# Nanobody replacements against Shewanella ApaG

The target is the protein ApaG from Shewanella.

Target sequence: MSFPIDSIKIKVESHFLAQQSSLLEGKYVFSYTVTIVNLSDINVTLKSRHWIITDANGAESQVKGPGVVGETPTIAPNNAYQYTSGTVFETPVGFMHGRYTMESGLGETFEASIPSFRLAMPGVMQ

Starting nanobody, numbered sequentially along the chain: QVQLVESGGGLVQPGGSLRLSCAASGSNFSLFDAGWYRQAPGEQRESVASMDFLGNTNYADSVKGRFTISRDNAKNTVALQMNSLKPEDTAVYYCHAVLNILGQRQSYWGQGTQVTVSS

Co-folded model of the target and the binder:
């Protein structure tokens, strides 16, 4: 089906949370803020999320669930939705990517890819 | 399962102080939004004070300047310092925490602790 998936733009910014982290315990806490922009001319609704998470040791985990932060937002044409969540790594560097399952205002279900982004404690070269 | 355990409630005279504490078992507070609600008999439960996992705080107007929320990540606790207590502060106080991890929100409530302000 022909919803123009490229009209959904996703950007993620991450920040290391030093006060919430414990380097002695190997606990590296990050926030991440996702911005989703709908450049199409149709409403889209975020239905579910799927994260793929990789730490610096190469260990991979996955998380799936309905909505984001307790919401299934509808994003109007030429509008954006933004939310912040967090994660904990056992290494000072890690990566996340994934997808959102979305539904257009015409009832078509599609997936929007979340680009890979790096989560790193300041000063780590990787 | 995460469990929240409150302590520090009791009977106090008007103008007095109490410190409530809430400890999370089975998880740590690094990614919790945490706070305190209260409920008097026959009333709706109301938010008293909160702190998100980024450290931003909010207070009900009725307690501003008298109550202070704080967090100790090493002990996995959130506390409410209650000063200049009034009879109107009499209520069961509940710890509330919301885990905010990887886009999931999960709410947890403590069992409540009674605070009574009476002369």
């Amino acid at each position: 089906m022909s919803f123009p998936i490229d009209s959904i733009k996703i950007k993620v910014e991450s920040h290391f949370l030093a006060q919430q982290s414990s380097l002695l315990e190997g606990k590296y806490v990050f926030s991440y803020t996702v911005t989703i922009v709908n450049l199409s001319d149709i409403n889209v609704t975020l239905k579910s999320r799927h994260w793929i998470i990789t730490d610096a040791n190469g260990a991979e985990s996955q998380v799936k669930g309905p909505g984001v932060v307790g919401e299934t937002p509808t994003i109007a044409p030429n509008n954006a939705y933004q939310y912040t969540s967090g994660t904990v790594f056992e290494t000072p560097v890690g990566f996340m990517h994934g997808r959102y399952t979305m539904e257009s205002g015409l009832g078509e279900t599609f997936e929007a890819s979340i680009p890979s982004f790096r989560l790193a404690m300041p000063g780590v070269m990787q | 399962q995460v469990q929240l355990v409150e302590s520090g409630g009791g009977l106090v005279q008007p103008g007095g102080s109490l410190r409530l504490s809430c400890a999370a078992s089975g998880s740590n507070f690094s990614l919790f939004d945490a706070g305190w609600y209260r409920q008097a008999p026959g009333e709706q439960r109301e938010s008293v004070a909160s702190m998100d996992f980024l450290g931003n705080t909010n207070y009900a107007d009725s307690v501003k300047g008298r109550f202070t929320i704080s967090r100790d990540n090493a002990k996995n606790t959130v506390a409410l310092q209650m000063n200049s207590l009034k009879p109107e502060d009499t209520a069961v106080y509940y710890c509330h925490a919301v885990l905010n991890i990887l886009g999931q929100r999960q709410s947890y409530w403590g069992q409540g602790t009674q605070v009574t302000v009476s002369s």

All structures and binding changes here are computer predictions rather than lab measurements.

## Round 1: Gly55→Leu

Q: What happens when Gly55, in the nanobody's CDR2 loop, becomes leucine?

A: The replacement is predicted to boost binding, and it enters the baseline, the best design so far. Glycine has no lasting contact with ApaG, whereas leucine rests against the target's helical residues Gln19 and Gln20. Glutamine has a hydrocarbon stretch below its polar tip, which probably suits a nonpolar neighbor.

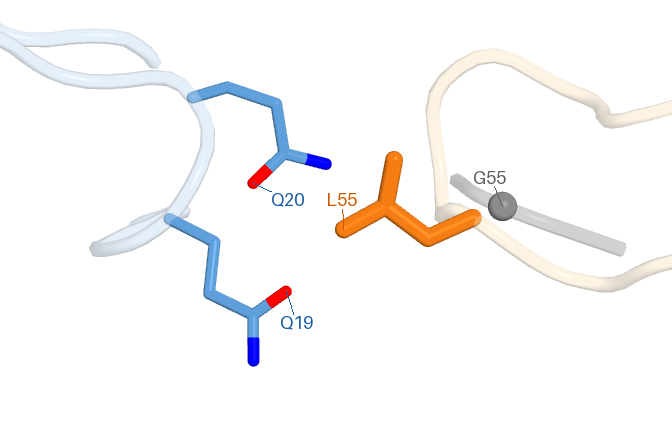
Gly55→Leu beside Gln19 and Gln20, with the old residue gray, the new one orange and the target's residues blue. These views use one predicted model apiece and draw its polar contacts as dashes; the text follows the consensus of the predictions, so the two can differ.

## Round 2: Phe53→Leu

Q: How does Phe53→Leu, also in CDR2, fare?

A: It is predicted to weaken binding, so Phe53 stays. The ring lies across ApaG's Leu17 and the strand residues Ser31, Ser85 and Gly86. Leucine keeps the Leu17 contact and a backbone hydrogen bond to target Gln20 but loses the strands, suggesting that this patch needs a broad, flat side chain.

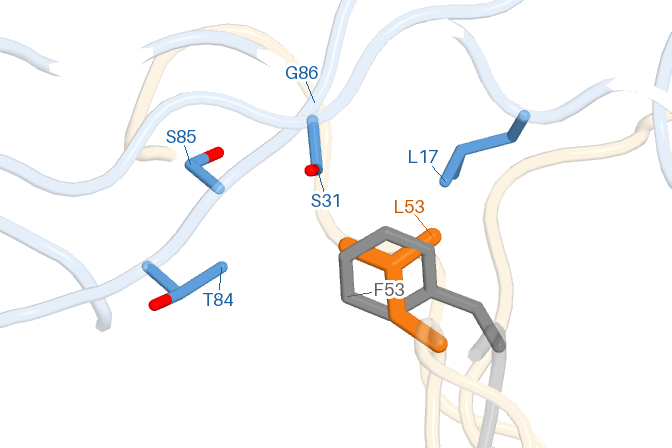
Phe53→Leu with target Leu17, Ser31, Ser85 and Gly86.

## Round 3: Leu54→Tyr

Q: What does Leu54→Tyr do at the next CDR2 position?

A: This variant is expected to be a weaker binder and is set aside. Tyrosine touches ApaG's Leu17, as leucine does, and adds packing and a hydrogen bond with Ser31. However, the nanobody's Phe53 loses target Ser31, Ser85 and Gly86. The new contacts seem to come at too high a cost to the neighboring ring.

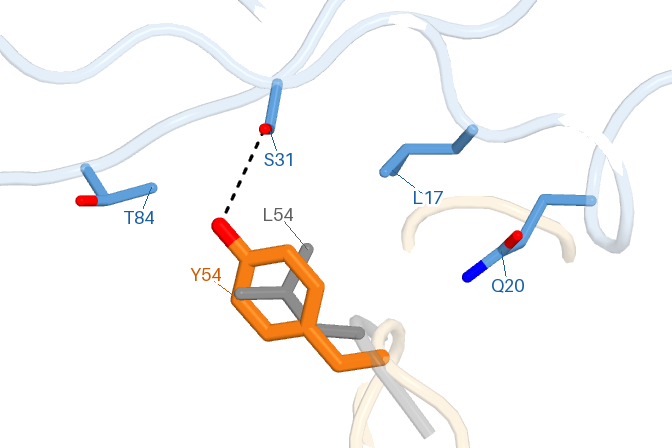
Leu54→Tyr with target Leu17, Gln20, Ser31 and Thr84.

## Round 4: Ser30→Asn

Q: In CDR1, what is the effect of Ser30→Asn?

A: It is predicted to be harmless, with no gain, and the baseline keeps serine. Both small polar residues hydrogen-bond to the backbone of ApaG's Gln20 and sit against Gln20 and Val29. Elsewhere, the nanobody's Asn100 loses a backbone hydrogen bond with target Gly86, at no evident cost.

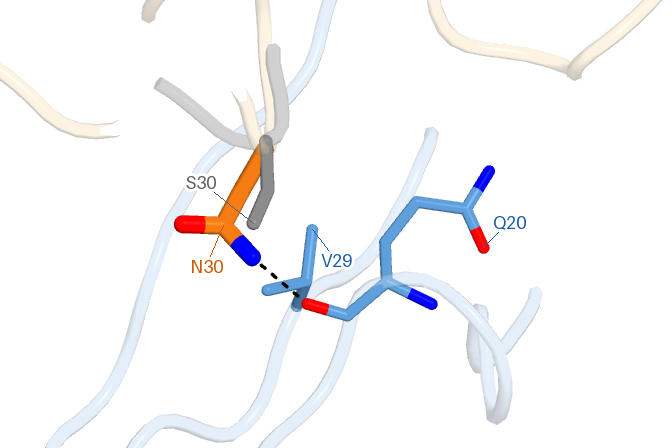
Ser30→Asn beside target Gln20 and Val29.

## Round 5: Leu55→Asn

Q: What if CDR2 position 55 turns polar, with Leu55→Asn?

A: The design is predicted to bind worse, so leucine remains. Asparagine makes a hydrogen bond to ApaG's Gln19 but gives up leucine's packing against Gln19 and Gln20. Because water competes for polar groups, that bond may be worth less than covering the helix surface.

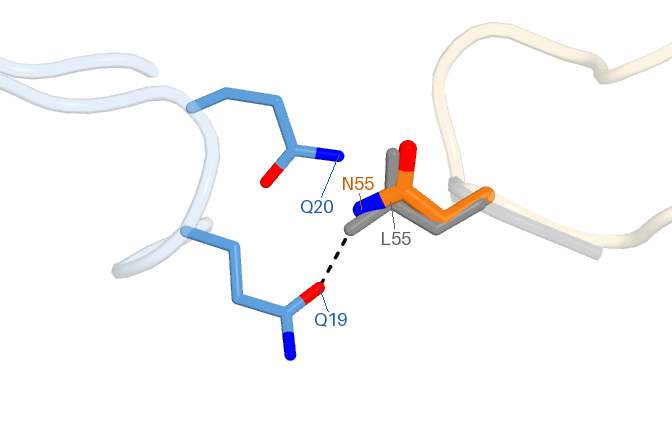
Leu55→Asn beside target Gln19 and Gln20.

## Round 6: Gly103→Tyr

Q: How does the design respond to Gly103→Tyr in CDR3?

A: The replacement is predicted to be very harmful and is dropped. Glycine's backbone hydrogen-bonds to ApaG's Tyr32 and Ser85 and to the backbone of Val69. With tyrosine, the nanobody cannot be placed reliably on the target. Such a close backbone approach likely leaves no room for a ring.

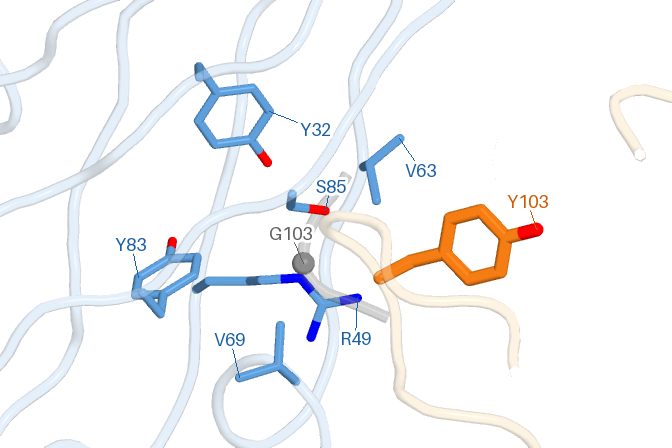
Gly103→Tyr laid onto the baseline's pose, among target Tyr32, Val69, Tyr83 and Ser85.

## Round 7: Phe53→Trp

Q: What comes of a larger ring in CDR2, with Phe53→Trp?

A: Predicted binding is about the same, and Phe53 is retained. Tryptophan preserves the contacts with ApaG's Leu17, Gln20, Ser31, Ser85 and Gly86 and adds Thr84, while the nanobody's Asn100 lets go of Thr84 and Ser85. Either aromatic side chain appears able to cover the strands that leucine misses.

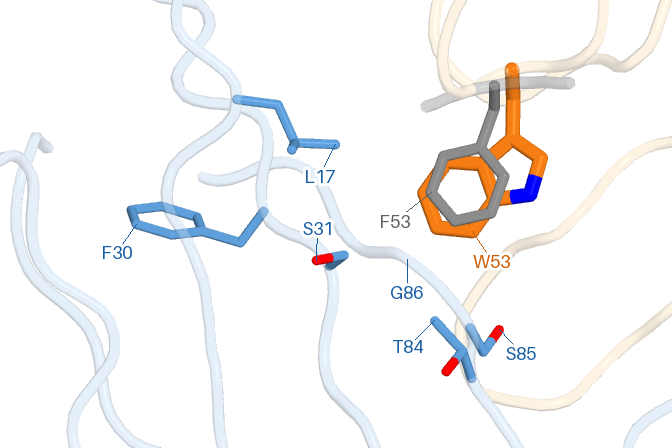
Phe53→Trp with target Leu17, Ser31, Thr84, Ser85 and Gly86.

## Round 8: Gly103→Phe

Q: What does Gly103→Phe do in CDR3?

A: It is predicted to diminish binding sharply, so glycine stays. In place of glycine's hydrogen bonds to ApaG's Tyr32, Val69 and Ser85, there is again no trustworthy bound arrangement. Phenylalanine lacks tyrosine's hydroxyl, so that group is unlikely to explain round 6.

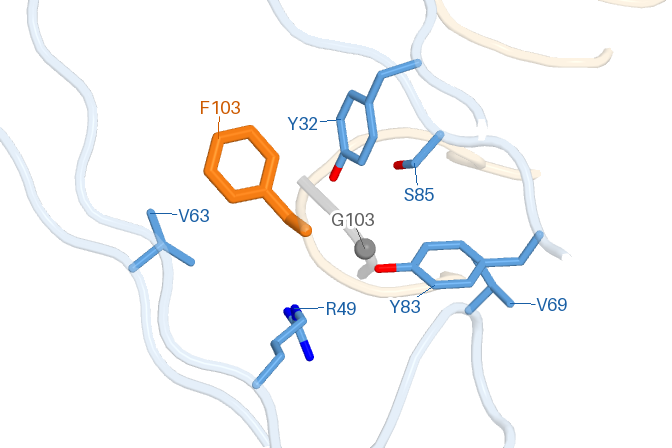
Gly103→Phe laid onto the baseline's pose, among target Tyr32, Val69, Tyr83 and Ser85.

## Round 9: Ile101→Tyr

Q: How does Ile101→Tyr, earlier in CDR3, turn out?

A: It is predicted to strengthen binding and joins Leu55 in the baseline. Isoleucine only grazes ApaG's Ser85, Gly86 and Thr87, while tyrosine settles against Thr87. The ring plausibly offers that strand a better packing surface. The gain comes even though the nanobody's Asn100 loses its hydrogen bonds to target Thr84 and Ser85, along with its packing against Ser85.

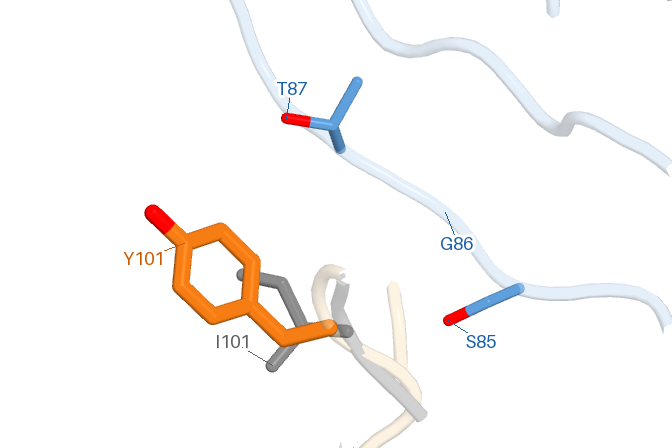
Ile101→Tyr beside target Ser85, Gly86 and Thr87.

## Round 10: Gln104→Gly

Q: What follows when Gln104→Gly removes a CDR3 side chain?

A: Little change in binding is expected, and the baseline keeps glutamine. Either residue merely brushes ApaG's Arg49 and Ser85, so this side chain probably contributes little to the interface.

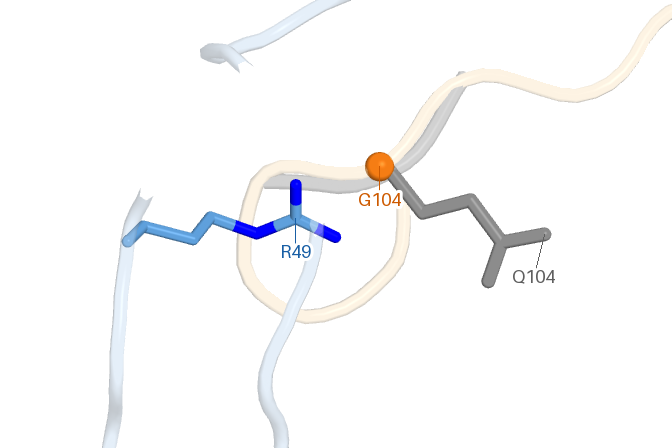
Gln104→Gly near target Arg49.

## Round 11: Leu55→Phe

Q: Back in CDR2, how does Leu55→Phe compare?

A: The replacement is predicted to be neutral, so Leu55 carries on. Phenylalanine leans on ApaG's Gln19 and Gln20 just as leucine does. Together with the glycine and asparagine results, this points to a preference for nonpolar bulk, whether branched or aromatic.

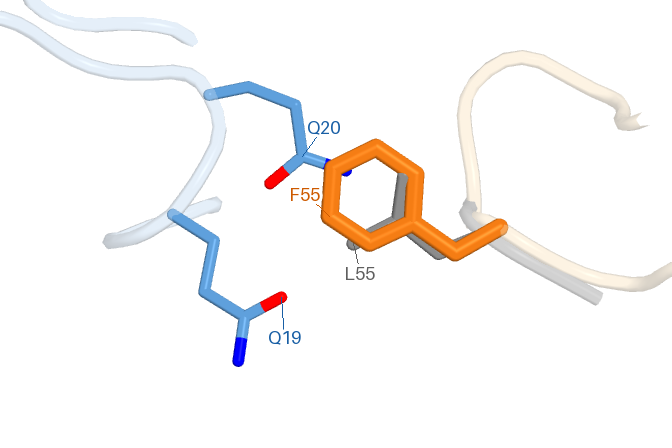
Leu55→Phe beside target Gln19 and Gln20.

## Round 12: Leu102→Ala

Q: What is the result of Leu102→Ala in CDR3?

A: It is predicted to be harmless, though it is not adopted. Leucine nestles among ApaG's Ile53, Val63, Thr87 and Met96, and alanine reaches only Val63. The backbone hydrogen bonds to target Arg49, Ser85 and Gly86 survive, and the nanobody's Tyr101 gains contact with Val63. Both may help explain why the shorter side chain suffices.

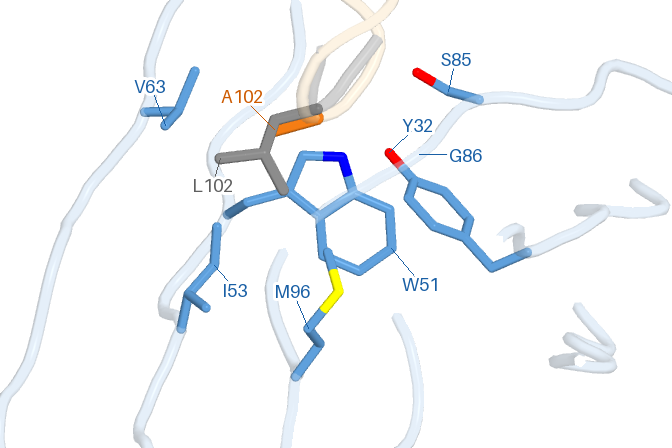
Leu102→Ala with target Ile53, Val63, Ser85, Gly86 and Met96.

## Round 13: Ser30→Ala

Q: What happens when Ser30→Ala takes a hydroxyl out of CDR1?

A: The variant is expected to bind about equally well, and serine stays. In the current baseline, Ser30 touches ApaG's Gln20 without its earlier hydrogen bond. Alanine touches both Gln20 and Val29, so the hydroxyl looks dispensable.

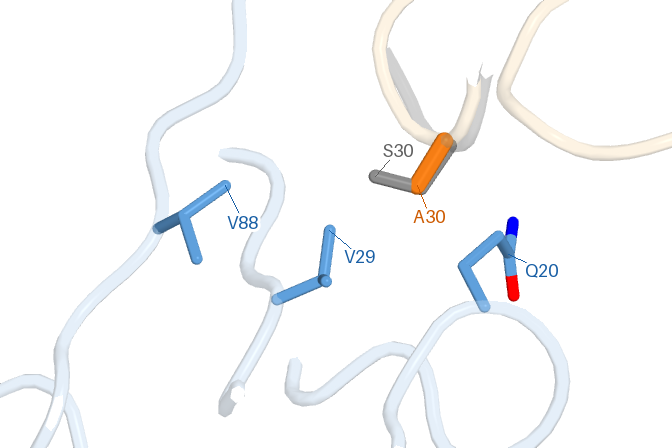
Ser30→Ala with target Gln20, Val29 and Val88.

## Round 14: Leu31→Lys

Q: How does Leu31→Lys, which puts a charge in CDR1, play out?

A: It is predicted to weaken binding and is not kept. Leucine covers ApaG's Val29, Gly86, Thr87 and Val88, whereas lysine only skims Val88, probably because its charge suits this largely nonpolar patch poorly. The nanobody's Ser30 also loses target Gln20. New hydrogen bonds from nanobody Asn28 to target Lys27, and from nanobody Asn100 to target Thr84 and Ser85, do not make up the difference.

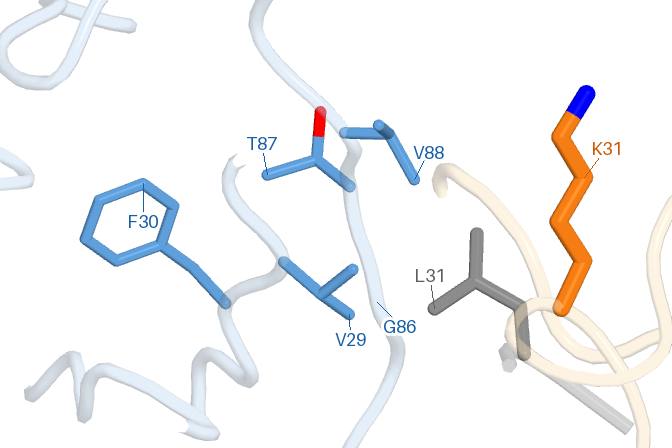
Leu31→Lys with target Val29, Gly86, Thr87 and Val88.

## Round 15: Gly103→Leu

Q: What about a nonaromatic side chain in CDR3, with Gly103→Leu?

A: The result is expected to be a far weaker binder, and Gly103 remains. Glycine holds its backbone against ApaG's Tyr32, Val69 and Ser85, but the leucine variant yields no dependable complex to inspect. Crowding, or a backbone shape that favors glycine, would fit all three replacements here.

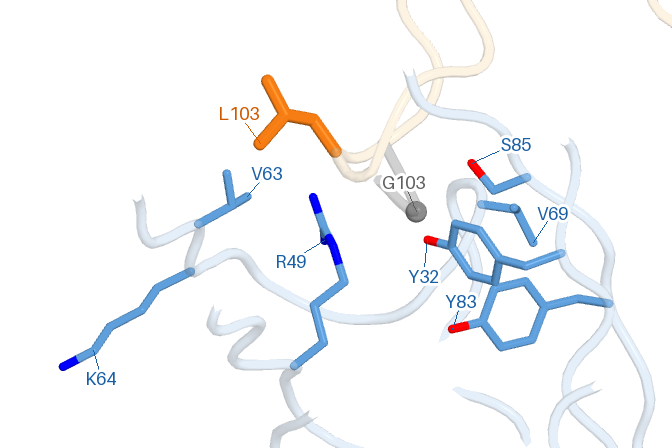
Gly103→Leu laid onto the baseline's pose, among target Tyr32, Val69, Tyr83 and Ser85.

## Round 16: Ser107→Gln

Q: Further along CDR3, what does Ser107→Gln do?

A: Predicted binding is essentially unchanged, and the baseline keeps serine. Neither residue makes a persistent contact with ApaG, which likely explains the indifference.

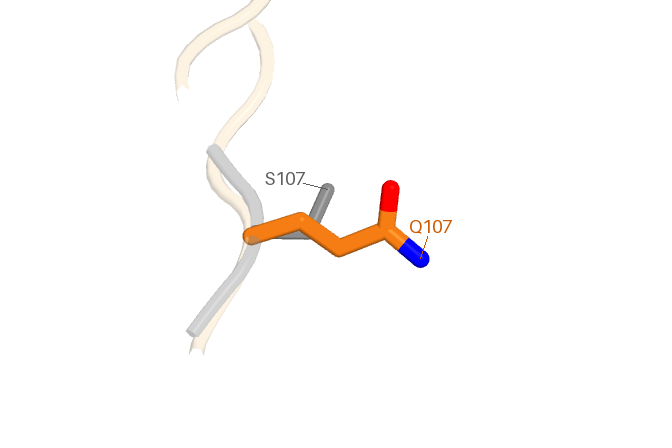
Ser107→Gln, with no target residue close enough to be drawn.

## What ApaG wants from a binder

The best design carries Gly55→Leu and Ile101→Tyr. It is predicted to bind far better than the starting nanobody, and its interface is modelled with confidence.

Final sequence: QVQLVESGGGLVQPGGSLRLSCAASGSNFSLFDAGWYRQAPGEQRESVASMDFLLNTNYADSVKGRFTISRDNAKNTVALQMNSLKPEDTAVYYCHAVLNYLGQRQSYWGQGTQVTVSS

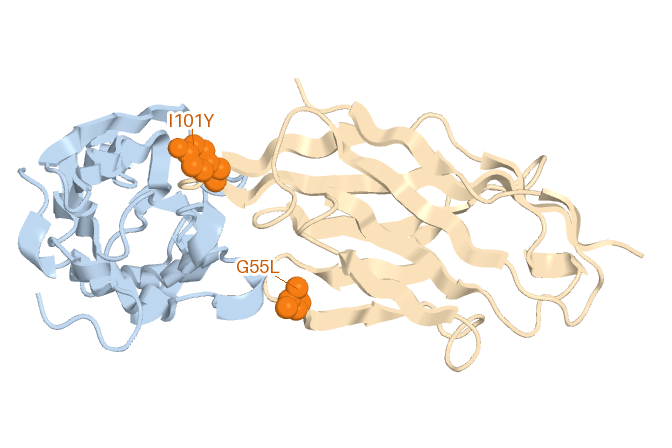
The final complex, with ApaG pale blue, the nanobody pale orange, and its Leu55 and Tyr101 side chains as orange spheres.

The predictions favor a CDR3 whose backbone hydrogen-bonds to ApaG at positions 102 and 103, with glycine at 103 and tyrosine at 101 against target Thr87. Alongside it, they favor nonpolar coverage: leucine at 31 on the target's Val29 and Val88 patch, phenylalanine or tryptophan at 53 across the strands, leucine at 54 beside target Leu17, and leucine or phenylalanine at 55 against the helix. Nanobody positions 30, 102, 104 and 107 tolerate the replacements tried.

Above all, the predictions argue against bulk at 103. They also disfavor lysine at 31, leucine at 53, tyrosine at 54, and glycine or asparagine at 55. At positions 31, 54 and 55, replacements that gain hydrogen bonds while sacrificing established packing are all predicted to bind worse.